Target, a CMP/dCMP-type deaminase domain-containing protein from Candidatus Roizmanbacteria: MDGKNVTDANLDLLFLYAREIMKLHKIFPYVSFIMKSDVIIARGYNRERETFDLTNQDQVVSIRAAQKTLDTSSLKGYSLLSFFEPTILAFDVSLWSGITDFHWCINSKSFPASYNPMSYGVTDYAKAHPGEITIKPGLREKEALTLVEIAQKQKYQI

Starting design, a 63-residue minibinder: MKVEDLTPKARAAYDEALEREREKARARGEPGGLSSMGIIDLIMYVNNNYDKDSARQVLKAVA

Structure prediction before any mutation:
């Protein structure tokens, strides 16, 4: 029933990954992990501009990496740990892969993306999907927003 | 915290993870130091294969 949850160490690493991606690519810290309990099996960062592919959102990149590592399309029993609340696209890709356990730091209402605006959040979307979906939002959100403020001041790309 | 401050167990974890990442880099033809992503992967390896205390120490030492 209950597996292990996202640990403080998992969040510490997510934040380090966010900071390194910001420094390396001069982009907002769109980063995520695919998890089994507290084990991180894949990572991803936003590669939309880098690849000219708008589906290469960080969560989708992470999902693809996990599927390749596991040599299967199913991620049933795995979790998504994301710096930002996913878009509807990334959320739906997660659901189609079998992920039903979601954790994120920054709610979309706290930082609505001007480049990719959403009409509503994934919580509203999840209500239209039957079945049990677990969402644990706002993890270290205040701390996460300080990184976003740095990216805004430095005029990093989304 | 610095690498020299790691407990013996955490240091062993760090050394194993570092060698693993350097071997991967050599296989790609990339000799030299550990990249930013190599550091992330080092920490992931320790997180996944060692106790939480070792993982926390290593994270703090290399971050």
């Amino acid at each position: 029933m209950d597996g292990k949850n996202v640990t403080d160490a998992n969040l510490d690493l997510l934040f380090l990954y966010a900071r390194e991606i910001m420094k390396l690519h001069k982009i907002f810290p769109y980063v995520s992990f695919i998890m089994k309990s507290d084990v991180i099996i894949a990572r991803g960062y936003n590669r939309e501009r880098e690849t000219f592919d708008l589906t290469n959102q960080d969560q989708v990149v992470s999902i693809r990496a996990a599927q390749k590592t596991l040599d299967t399309s199913s991620l049933k029993g795995y979790s998504l740990l994301s710096f930002f609340e996913p878009t509807i696209l990334a959320f739906d890709v997660s659901l189609w892969s079998g992920i039903t356990d979601f954790h994120w730091c920054i709610n979309s209402k706290s930082f609505p993306a001007s480049y990719n605006p959403m009409s509503y959040g994934v919580t509203d979307y999840a209500k239209a999907h039957p079945g049990e979906i677990t969402i644990k939002p706002g993890l270290r959100e205040k701390e996460a927003l300080t990184l976003v403020e740095i990216a805004q001041k430095q005029k990093y790309q989304i | 915290m610095k690498v020299e401050d790691l407990t013996p167990k955490a240091r062993a974890a760090y050394d194993e993870a570092l060698e693993r990442e350097r071997e991967k880099a050599r296989a790609r033809g990339e000799p030299g130091g550990l990249s930013s992503m190599g550091i992330i992967d080092l920490i992931m390896y320790v997180n996944n294969n060692y106790d939480k205390d070792s993982a926390r120490q290593v994270l703090k030492a290399v971050a």

The target site combines a helical surface, including L13, L16, Y17, E20 and I21, with strand residues V39, I40 and R43. The binder meets it mainly through helix 2, where M37, I40, I43 and M44 make hydrophobic contacts and S36, D41, N47 and N48 make polar ones. All structures and outcomes here are computed, so effects on binding are plausible predictions, not measurements.

The starting design is the first baseline, and mutations carry forward only when a design ranks higher.

## Design 1

S to D at position 36 ranks lower than the baseline. The serine hydrogen-bonds to target E20, whereas aspartate puts a negative charge beside it. A new salt bridge to target K23 apparently fails to offset the repulsion.

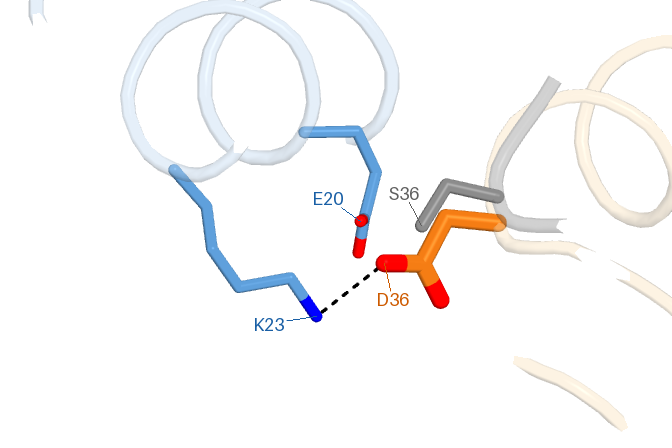
S to D at position 36 near target E20 and K23, with the old side chain gray, the new one orange and target residues blue. Throughout, dashed lines are the polar contacts of just the one model drawn; the description keeps to bonds found in a majority of the models.

## Design 2

With R to K at position 56, the design ranks lower. Both residues are positively charged, and neither holds a steady target contact from this spot on helix 3, so the contacts leave the drop unexplained.

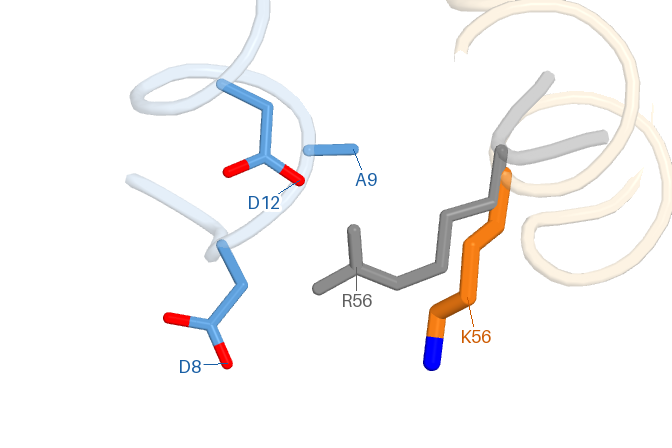
R to K at position 56, with target D8, A9 and D12.

## Design 3

M to Q at position 37 and N to I at position 48 together rank far lower. In the baseline, binder M37 rests on target Y17 and I21, while N48 touches target V39 and hydrogen-bonds to the backbone of target I40. The mutations make a hydrophobic contact polar and remove a hydrogen-bonding group. No reliable binding mode is predicted, and either could be responsible.

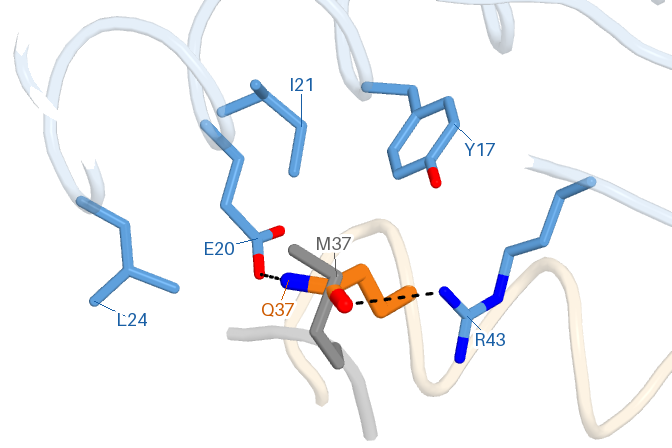
M to Q at position 37, with target Y17, E20 and I21.

## Design 4

M to G at position 37 ranks far lower, and the binder has no convincing placement. Glycine leaves no side chain to cover target Y17 and I21 and can also destabilize a helix. Either effect could explain why this mutation alone is so costly.

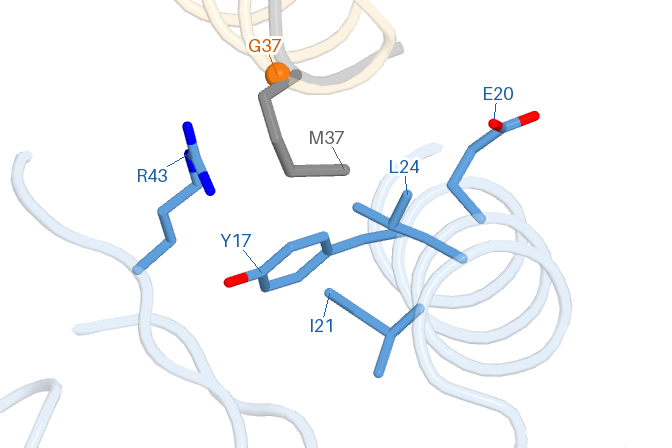
M to G at position 37, with target Y17, E20 and I21.

## Design 5

Combining I to F at position 43 with M to A at position 44 gives a design that ranks far lower. Both original residues touch target L13, and M44 also reaches target I40 and R43. With no trustworthy structure to inspect, crowding by the ring and a gap left by alanine are both possible causes.

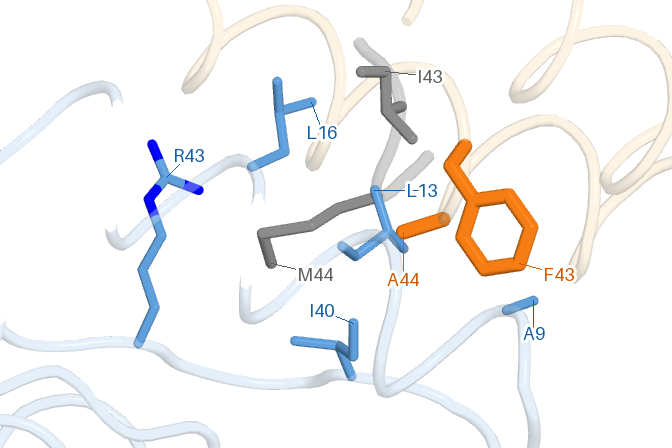
I to F at position 43 and M to A at position 44, with target L13, I40 and R43.

## Design 6

N to M at position 48 ranks far lower. Methionine cannot reproduce the amide's hydrogen bond to the backbone of target I40, and it lies against target T69 as the binder shifts. Binder I40 loses target L13, and binder N47 loses its bond to the backbone of target D38. The asparagine seems to fix the helix's position along the strand.

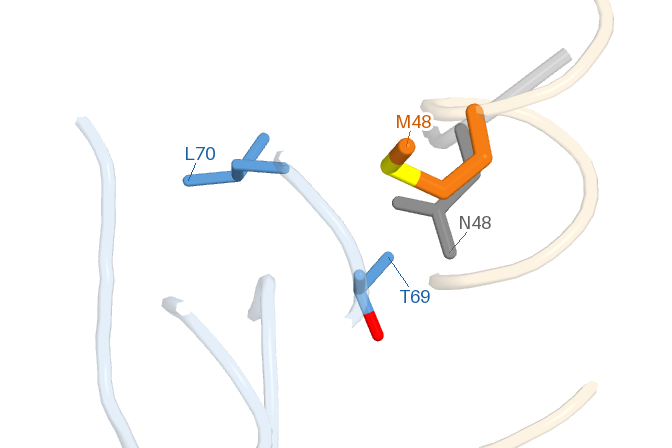
N to M at position 48, with target T69 and L70 and the old binder overlaid on the new pose.

## Design 7

The design with M to E at position 44 and N to M at position 47 ranks lower. Binder E44 forms a salt bridge with target R43 but gives up target L13. Binder M47 trades hydrogen bonds to target N10 and the D38 backbone for packing on A9 and L13. Further along, the binder loses its hydrogen bond to target E20 and its contact with I21. The gains apparently do not cover these losses.

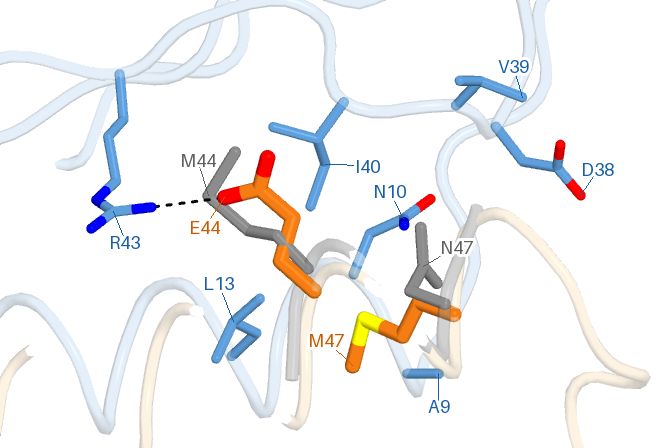
M to E at position 44 and N to M at position 47, with target N10, L13 and R43.

## Design 8

N to D at position 48 ranks far lower and yields no dependable model of the complex. Aspartate is nearly the same shape as asparagine, but it is charged and cannot donate a hydrogen bond. Since methionine also fares badly, the contact with the backbone of target I40 probably needs the neutral amide.

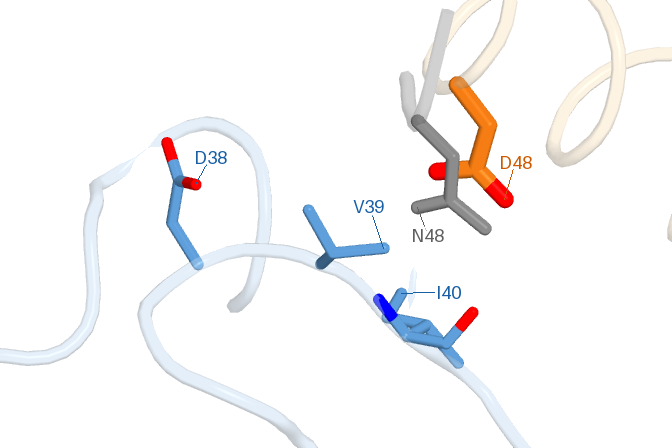
N to D at position 48, with target D38, V39 and I40.

## Design 9

M to I at position 44 with N to L at position 47 ranks about level with the baseline and is not kept. Isoleucine retains target L13 and I40 but loses R43. Leucine replaces the asparagine's two hydrogen bonds with packing on target L13. Those bonds look dispensable in this combination, though the mutations could be offsetting each other.

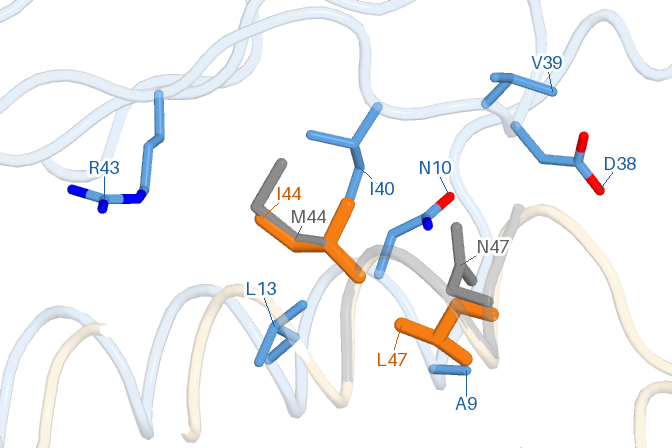
M to I at position 44 and N to L at position 47, with target N10, L13 and I40.

## Design 10

D to E at position 15 plus R to L at position 22 ranks higher, and both enter the baseline. These helix 1 positions have no steady target contact before or after, and binder S36 even loses its hydrogen bond to target E20. The contacts do not explain the gain, which may come from the binder's own fold.

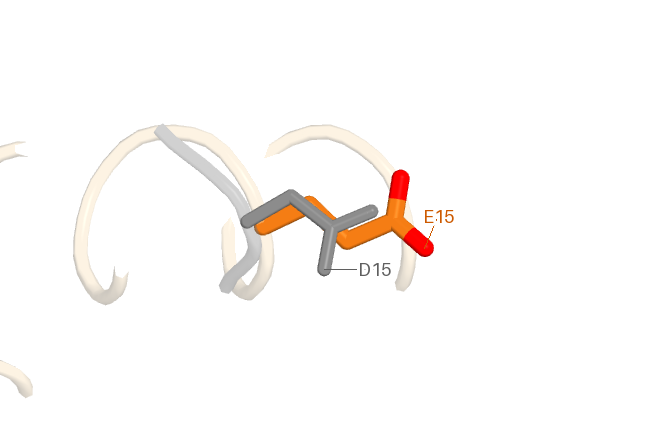
D to E at position 15, with no target residue close enough to draw.

## Design 11

M to I at position 37 and D to A at position 41 rank far lower as a pair. The baseline methionine spans target Y17, E20 and I21, and the aspartate forms a salt bridge with target R43. Isoleucine has less reach and alanine has no charge, but their effects cannot be separated, and the binder's placement becomes uncertain.

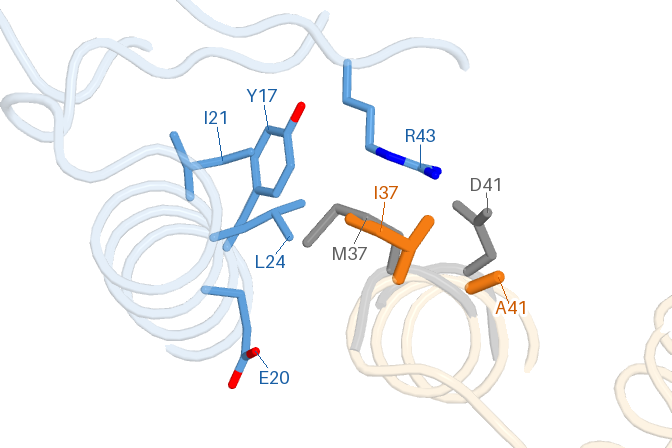
M to I at position 37 and D to A at position 41, with target Y17, I21 and R43.

## Design 12

After I to L at position 40, the design ranks far lower. In the baseline, this isoleucine nestles among target L13, L16 and Y17. Leucine has the same size and similar hydrophobicity, yet no credible complex emerges, suggesting that the patch is sensitive to where the side chain branches.

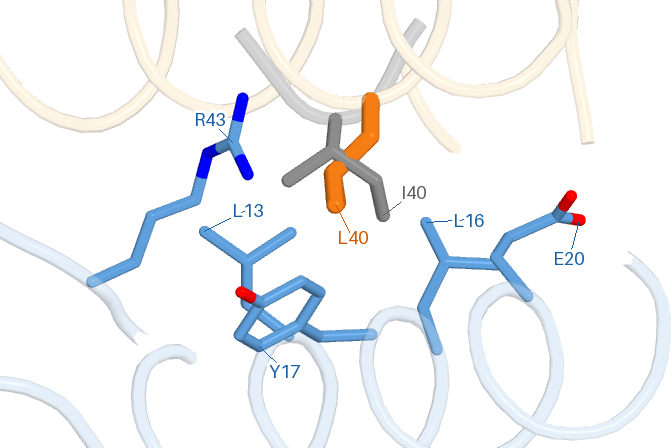
I to L at position 40, with target L13, L16 and Y17.

## Design 13

M to F at position 44 together with K to H at position 52 ranks far lower, without a well-defined binding mode. The methionine fits against target L13, I40 and R43, while the lysine only grazes target T7 and D38. A rigid ring in the tighter spot is the likelier problem, although neither mutation is tested alone.

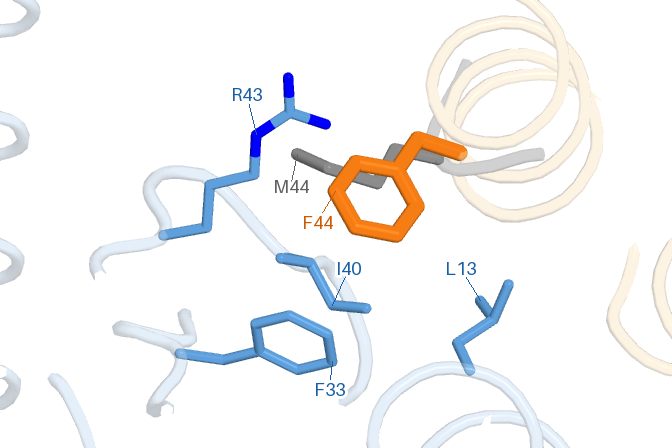
M to F at position 44, with target L13, F33, I40 and R43.

## Design 14

Pairing M to I at position 37 with N to I at position 48 ranks far lower. Binder I37 keeps target Y17 and E20 but misses I21, and I48 leaves the strand for target T69. The binder slides, and its I40 and M44 both come off target L13. The resemblance to design 6 suggests that losing the amide contributes.

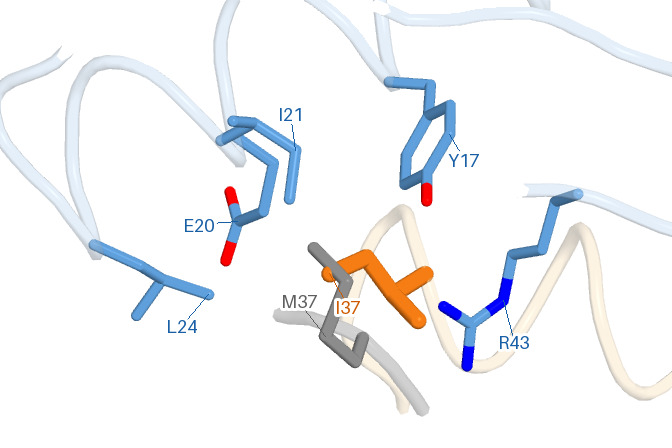
M to I at position 37, with target Y17, E20 and I21.

## Design 15

I to L at position 43 with N to M at position 48 also ranks far lower. Binder L43 only brushes target L13, where isoleucine packed, and M48 again moves to target T69. The shifted binder also loses M37's contact with target I21. Because the position 48 mutation causes a large drop by itself, this says little about leucine at 43.

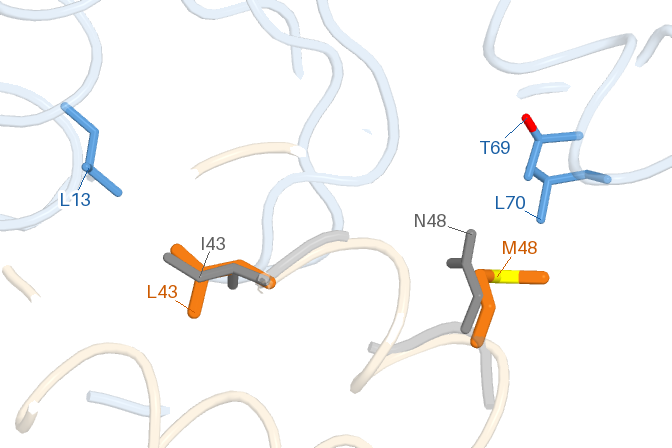
I to L at position 43 and N to M at position 48, with target L13, T69 and L70 and the old binder overlaid on the new pose.

## Design 16

P to E at position 31 and M to I at position 44 rank higher, giving a new baseline. Loop position 31 has no steady target contact either way. Binder I44 keeps target L13 and I40 while losing R43, and binder I40 loses target L13. The gain therefore has no obvious source in the contacts and cannot be assigned to either mutation.

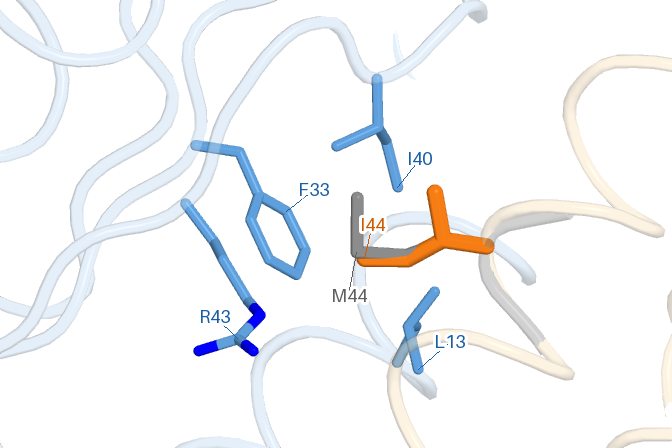
M to I at position 44, with target L13, F33, I40 and R43.

## Design 17

E to A at position 23 leaves the rank about unchanged, so the baseline stays. Neither residue steadily touches the target from helix 1. Binder N48 adds some packing against target I40, with no evident benefit.

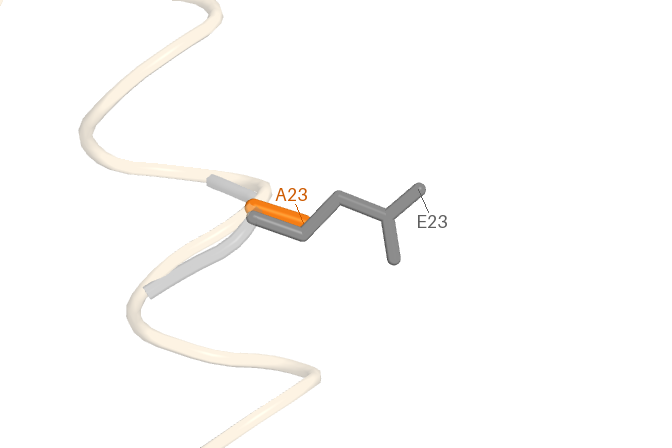
E to A at position 23, with no target residue close enough to draw.

## Design 18

K to P at position 52 ranks higher and is kept. The lysine skims target T7 and D38, and the proline only skims A9. The clearer changes are elsewhere: binder R56 gains packing and a salt bridge with target D8, and binder N48 packs against target I40. Proline may restrain the start of helix 3 in a way that positions the arginine.

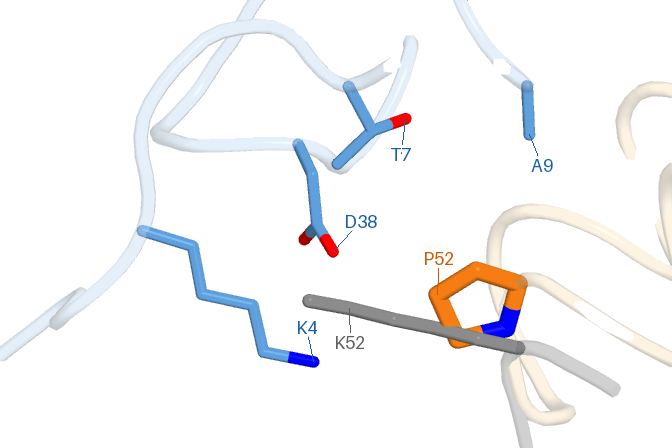
K to P at position 52, with target K4, T7, A9 and D38.

## What the predictions favor

The best design overall is design 18: MKVEDLTPKARAAYEEALERELEKARARGEEGGLSSMGIIDLIIYVNNNYDPDSARQVLKAVA

It ranks far higher than the start and has a confidently predicted interface. It carries D to E at position 15, R to L at 22, P to E at 31, M to I at 44 and K to P at 52.

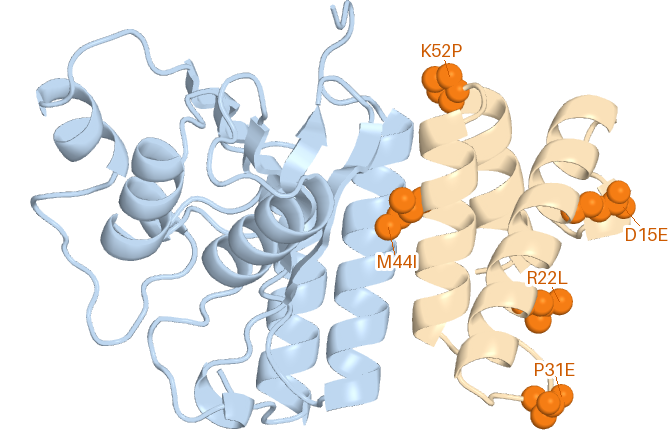
The final complex, with the target pale blue, the binder pale orange and side chains that differ from the start as orange spheres.

The predictions favor a hydrophobic face on binder helix 2, with long, flexible M37 over target Y17 and I21, branched I40 against L16 and Y17, and I43 on L13. Binder position 44 accepts methionine or isoleucine between target L13 and I40. Binder N48 supplies a neutral amide for the backbone of target I40, while the hydrogen bonds of N47 appear more negotiable.

Around this core, binder D41 pairs with target R43, and R56 pairs with target D8 and D12 despite the nearby positive charge of R140. Binder L59 adds packing on target L13 and L16.

The predictions disfavor aspartate at binder position 36 beside target E20, glycine at 37, leucine at 40, lysine at 56 and every tested replacement of N48. Designs with alanine, glutamate or phenylalanine at 44 also rank lower, though each carries a second mutation.